Editing a minibinder against NADH-quinone oxidoreductase subunit C

The binder covers a surface of NADH-quinone oxidoreductase subunit C, from Bacillota, that runs from strands bearing aromatic side chains, across a helical patch with both charged and oily residues, to a group of largely hydrophobic loops. Two helices of the 65-residue minibinder lie against it. Every structure here is predicted, and every verdict on binding is computed from those models rather than measured.

Target sequence: MSQPLLDKVLNKIEELSGLEVVIESKLNFEEPFLIIDSENWKADIPQMLRDDEELRFDFLCCLTGVDYEEHMEVIYNFYSMELDHYLCIKVKTPRSNPKVISVQPIWRTADWHEREAYDLLGIEFSGHPNLKRILLDDDWEGHPLRKDYKFNKEEMGLS

Starting binder: DKKEELFYKSQMAMIKRVVELGKKFGKLAPYLKAFIENIEEFADEYPESSKELKKILKEILKKNQ

The predicted pose of the binder on its target:
């Protein structure tokens, strides 16, 4: 049941941090959906999402970085294998200094996703045990999945 | 089991992205090798899926060298 789950997640977050940390909440195609500012996305919230007996989000389906030009987001898709329910959380971060906590200590599968987002978008993940480029060479200039990235093929590859 | 199946499906989607990005930036071979190492970190937790995924990745790597 989607609405009771959304209400439960909101109640648990309210108990832990206060409801003001949630910018927006709704059902998106019958799945709970939250938006939280990176300033308020601290380790206690994702830790509670995994450990709470009524939530038990033990599986991170995917973690995606997105550049919206005015800000960036990290989008988390959670699933509970035991309770068979889903949650989507978007964490908004300023584009000028995109930084969120790492959830790799909570969900190990986040390791690769966070490194990819760092490499290609330049989002920093505080507390990641090995945050370095994984696709591009260390001397690659910039982050090519950013919307303002310029591929200068005529000057770099054709000269 | 259900754990293995979910991990397998999740990582197969990741392999598709690894191949796409690796080809886009002309780094397919080193990127595939890095992803194989990533899968090896999960061998204790997901032994059956990790074994099958590594087999698939090595086959892709061989075909593209």

The first trial puts glutamate in place of Ser10, on the binder's first helix, and is predicted to strengthen binding. Both side chains rest against the target's Phe59, so the contacts don't explain the gain. The edit is carried forward.

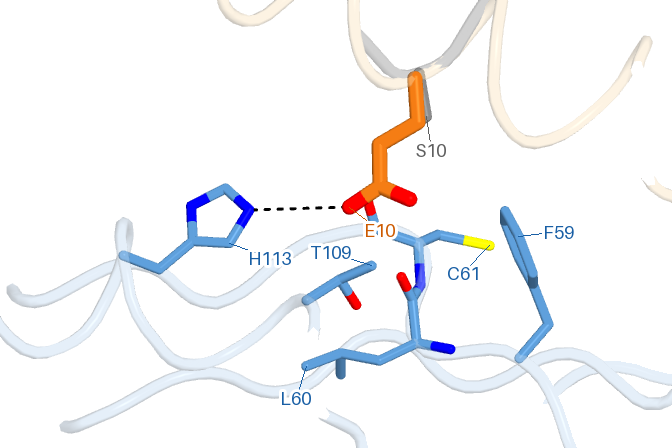
Glutamate in place of Ser10 near target Phe59, Cys61 and His113, with the old side chain gray, the new one orange and target residues blue. Throughout, dashed lines are the polar contacts of just the one model drawn; a bond that most other predictions lack is treated as absent in the text.

With valine in place of Leu21, further along that helix, predicted affinity is much lower. Leucine lies against target Glu116 and Leu120, while valine only grazes them. The shorter side chain probably cannot span the gap, and leucine stays.

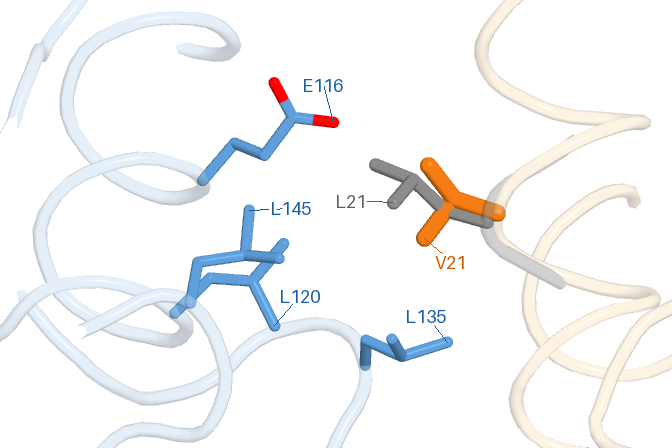
Valine in place of Leu21, near target Glu116, Leu120 and Leu135.

Next come tyrosine in place of Phe7, leucine in place of Phe25 and phenylalanine in place of Lys27, a set the calculation strongly disfavors. Position 25 trades the target's Leu135, Leu136, Trp140 and Pro144 for Leu145. Position 27, on the second helix, gains hydrophobic contacts but loses its salt bridge to target Asp137. Either loss could matter.

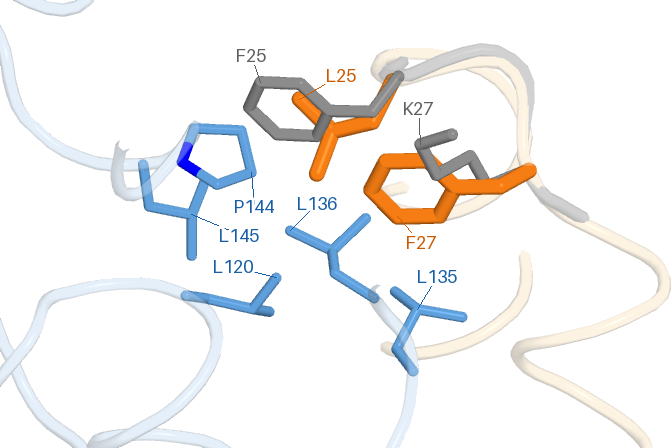
Leucine in place of Phe25 and phenylalanine in place of Lys27 near target Leu135, Pro144 and Leu145, with the old binder overlaid on the new pose.

Isoleucine in place of Lys3, arginine in place of Lys23 and tyrosine in place of Phe25 are together predicted to be very damaging. The model cannot place this binder reliably. Since the two lysines had little contact to lose, suspicion falls on adding a hydroxyl among the target's hydrophobic loops, though that edit is not isolated.

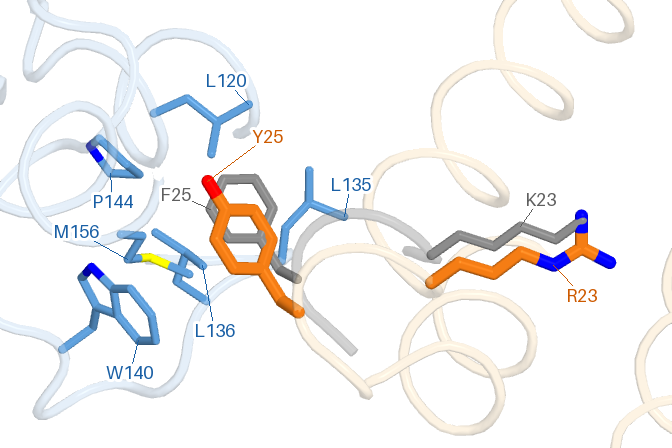
Tyrosine in place of Phe25 and arginine in place of Lys23, with target Leu136, Trp140 and Pro144.

A trial with leucine in place of Lys23 and tryptophan in place of both Phe42 and Glu45 underperforms badly in silico. Beforehand, Phe42 sits against target Arg108 and Thr109, and Glu45 pairs with that arginine's charge. Two bulky rings may fit poorly there, but the new arrangement is too uncertain to tell.

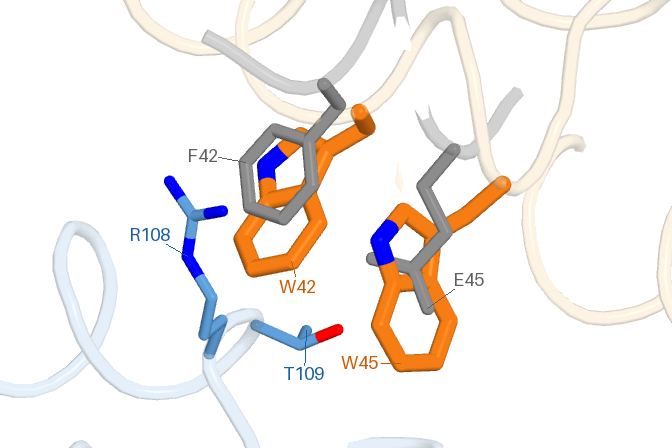
Tryptophan in place of Phe42 and Glu45, near target Arg108 and Thr109.

Arginine in place of Lys27 leaves predicted affinity about the same. It keeps both the contact with target Leu135 and the salt bridge to Asp137, suggesting that either long, positive side chain serves. The best design so far retains lysine.

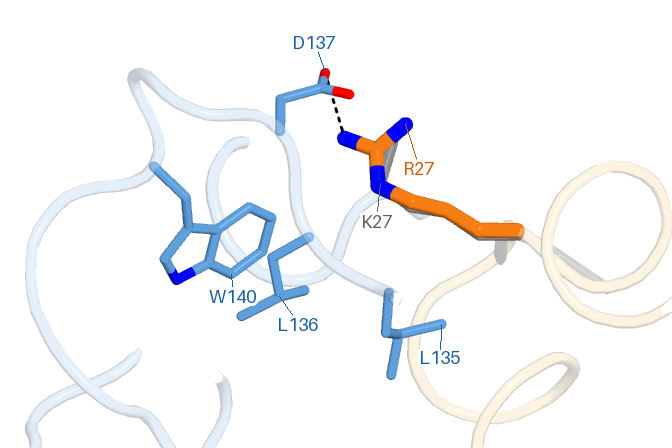
Arginine in place of Lys27, near target Leu135 and Asp137.

Combining aspartate in place of Glu10 with phenylalanine in place of both Lys24 and Tyr31 is predicted to weaken binding. The shorter aspartate only brushes target Phe59, and position 24 shifts from target Met156 to Phe151. Without its hydroxyl, the ring at 31 loses a hydrogen bond to target Glu116. It also leaves Trp112 and Ile134, keeping only Leu135. Any of these changes may contribute, and none is kept.

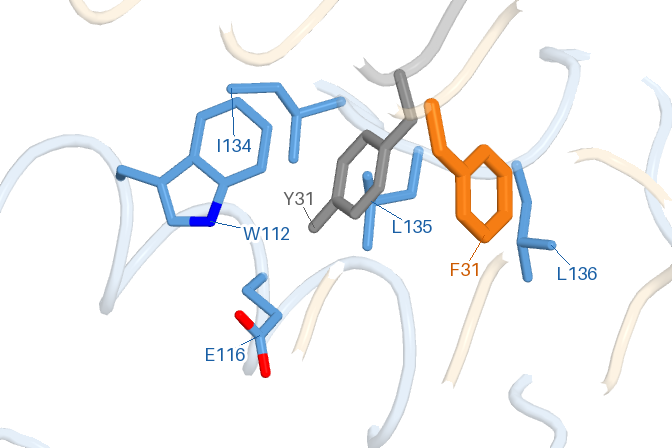
Phenylalanine in place of Tyr31, near target Trp112, Glu116 and Leu135.

Alanine in place of Leu6, valine in place of Ala34 and leucine in place of Phe42 lower predicted affinity sharply. No dependable complex emerges. Alanine may be too small for leucine's spot among target Phe59, Tyr79 and Met81, valine may crowd target Trp112, or the ring at 42 may be missed.

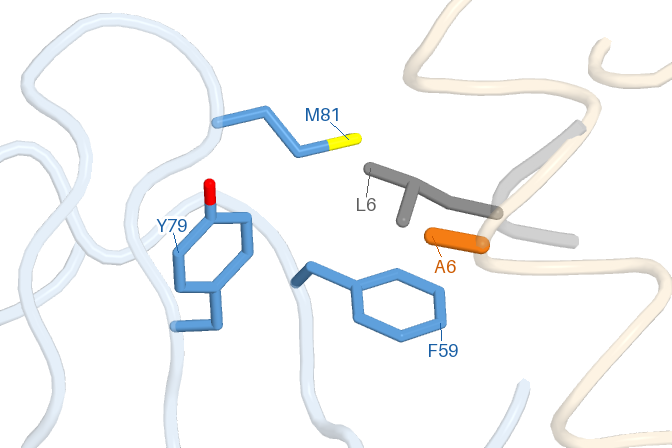
Alanine in place of Leu6, near target Phe59, Tyr79 and Met81.

Glutamate in place of Ala43, on the second helix, makes little difference to the calculation. Neither side chain holds a steady contact with the target. The binder's neighbouring Asp44 gains a salt bridge to target Arg108, without evident benefit, and the edit is set aside.

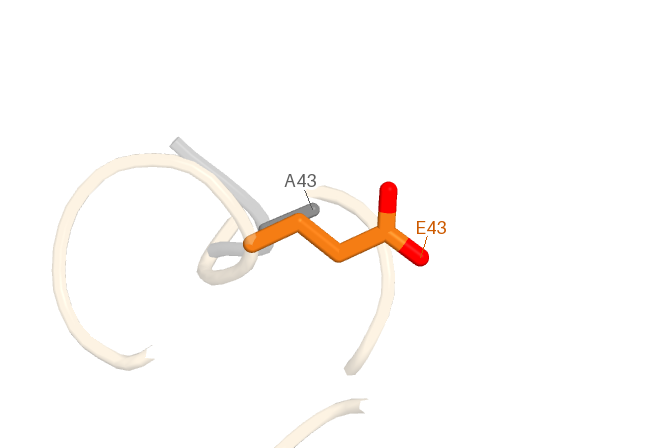
Glutamate in place of Ala43, with no target residue near enough to draw.

Tryptophan in place of Glu10, arginine in place of Met14 and valine in place of Phe25 are heavily disfavored by the calculation. The edits alter residues touching all three target regions: Phe59 on a strand, Trp112 and His113 in the helical patch, and the loops around Trp140. With the binder's position now uncertain, no single cause can be picked out.

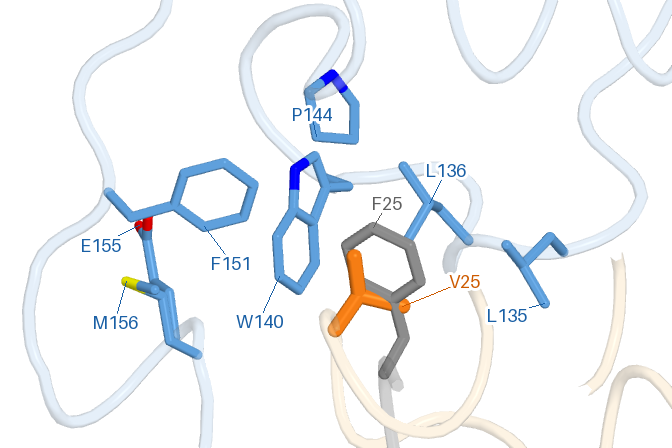
Valine in place of Phe25, near target Leu136, Trp140 and Phe151.

Tyrosine in place of Asn38 is predicted to be tolerated, with no clear gain. This second-helix position still touches target Trp112 and adds a hydrogen bond to the backbone of Thr109. Such a bond may merely repay the cost of shedding water. The best design so far is unchanged.

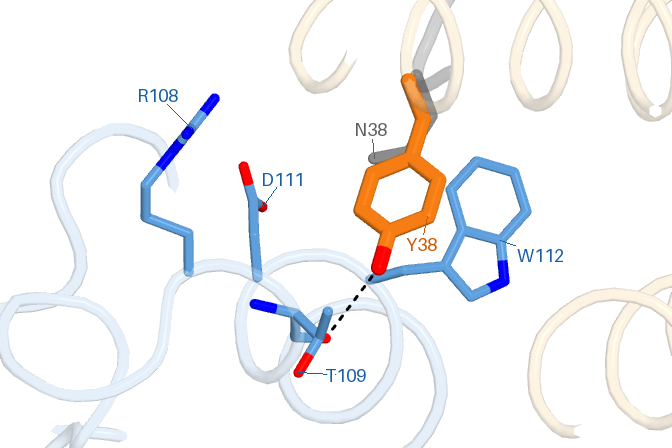
Tyrosine in place of Asn38, near target Thr109 and Trp112.

With valine in place of Leu6, the design performs about equally in silico. Valine still reaches target Phe59, Tyr79 and Met81, and binder Lys2 gains a hydrogen bond to the Met81 backbone. Unlike at position 21, shortening preserves the packing, which may explain the tolerance. Leucine is retained.

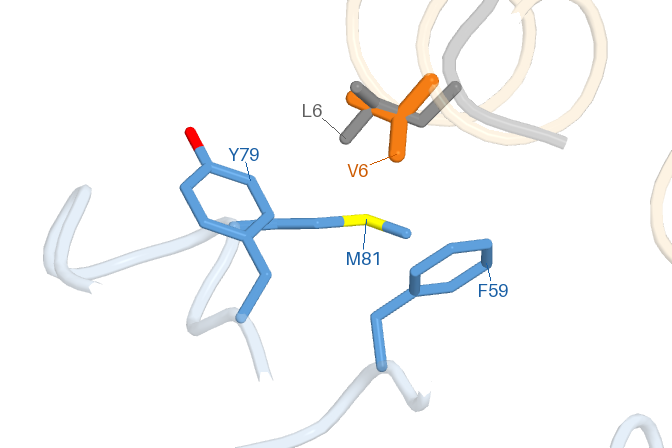
Valine in place of Leu6, near target Phe59, Tyr79 and Met81.

Phenylalanine in place of Glu10, tyrosine in place of Asn38 and glutamate in place of Ala43 together outperform the best design so far in silico. Phe10 touches target Cys61 as well as Phe59, Tyr38 again bonds to the target's Thr109 backbone, and Glu43 has no lasting contact. Binder Met14 slips off target Trp112. Since the edits at 38 and 43 were each neutral alone, the likeliest contributor is the new ring on a nonpolar patch, although the three may act jointly. All are carried forward.

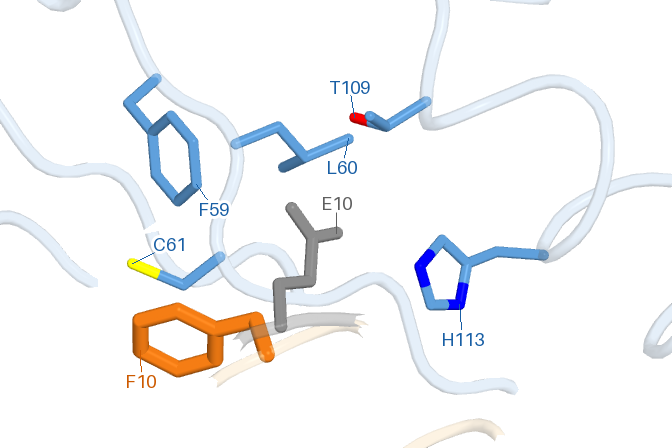
Phenylalanine in place of Glu10, near target Phe59, Cys61 and His113.

Valine in place of Lys27 is predicted to weaken binding greatly. It still touches target Leu135 but cannot form the salt bridge to Asp137. Set beside the neutral result for arginine, this suggests that the positive charge matters.

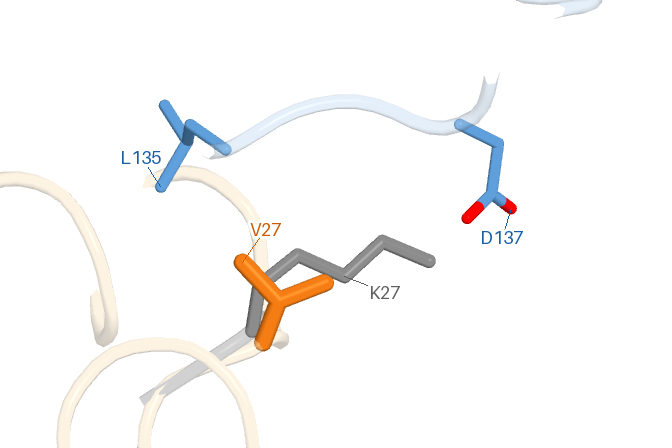
Valine in place of Lys27, near target Leu135 and Asp137.

Putting lysine in place of Met14, on the first helix, gives far lower predicted affinity. Methionine touches target His113, while lysine touches both His113 and Trp112, so lost contact is not the explanation. More plausibly, partly burying a charge against these rings costs more than the added packing returns.

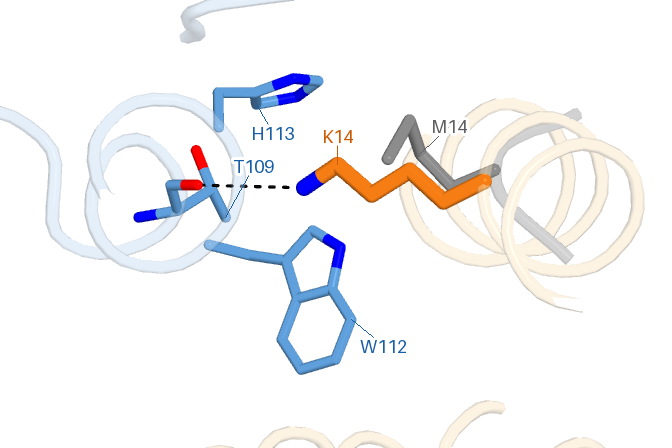
Lysine in place of Met14, near target Trp112 and His113.

Glutamate in place of Arg17, with tyrosine in place of both Leu21 and Lys27, is predicted to be severely damaging. Arginine's salt bridge to target Glu116 becomes a meeting of two negative charges. Tyr21 adds contact with target Leu145, and Tyr27 reaches target Leu136 and Trp140 but offers Asp137 only a hydrogen bond. The disrupted charge pairs probably outweigh the new packing.

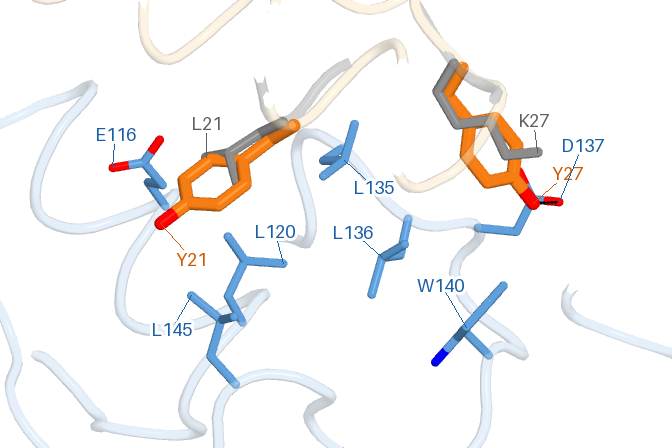
Tyrosine in place of Leu21 and Lys27, near target Glu116, Leu120, Asp137 and Trp140.

Lysine in place of Tyr38 underperforms by a wide margin in silico. It stays against target Trp112 and exchanges the hydrogen bond to Thr109 for a salt bridge with Asp111. Asparagine also lacked that hydrogen bond and did as well as tyrosine, so the trouble is more likely the cost of stripping water from a charge beside the target's tryptophan.

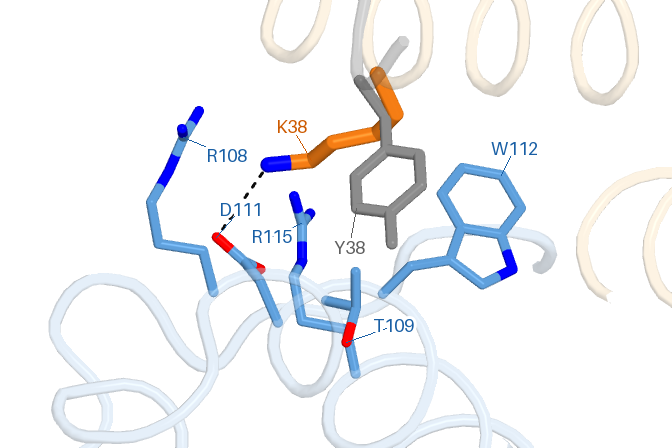
Lysine in place of Tyr38, near target Thr109, Asp111 and Trp112.

On the second helix, isoleucine in place of Phe35 and methionine in place of both Glu41 and Phe42 are strongly disfavored by the calculation. Contacts with target Trp112, Arg108 and Thr109 persist, and position 41 no longer sets a negative charge beside target Asp111, so the local contacts don't explain the result. However, binder Arg17 and Leu21 lose packing against target Glu116, and Leu21 also leaves target Leu120. The edits may change how the first helix sits.

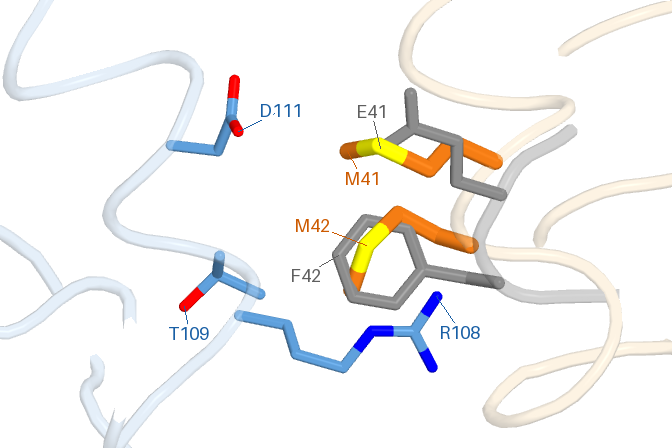
Methionine in place of Glu41 and Phe42, near target Arg108, Thr109 and Asp111.

The best design overall has phenylalanine in place of Ser10, tyrosine in place of Asn38 and glutamate in place of Ala43. Its predicted affinity is higher than the starting binder's, and its interface is modelled with confidence.

Final binder: DKKEELFYKFQMAMIKRVVELGKKFGKLAPYLKAFIEYIEEFEDEYPESSKELKKILKEILKKNQ

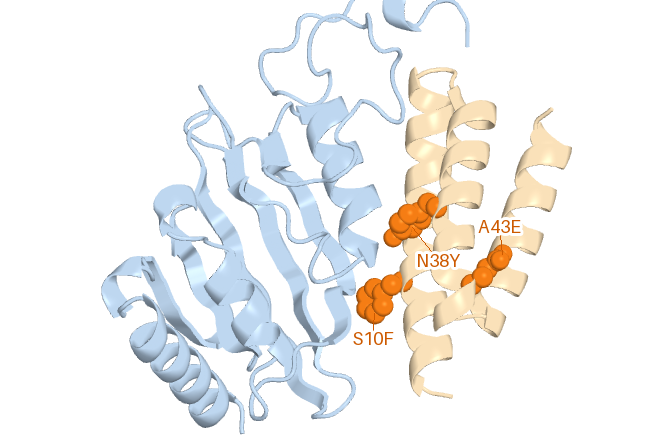
The final complex, with the target pale blue, the binder pale orange and side chains that differ from the start as orange spheres.

Against this target, the predictions favor hydrophobic packing supported by well-placed charges. Near the target's Phe59, that means leucine or valine at binder position 6 and probably phenylalanine at 10. Over the helical patch, they favor methionine at 14, the reach of leucine at 21, and tyrosine or asparagine at 38. At the loops, position 27 does best with lysine or arginine facing target Asp137. Evidence from combined edits, which is less certain, supports keeping the binder's Phe25 in those loops, Arg17 and Tyr31 as partners for target Glu116, and the rings of Phe35 and Phe42.

The calculations argue against shortening position 21, removing the charge at 27, and placing lysine at 14 or 38 beside the target's Trp112, even where it gains a contact or a salt bridge.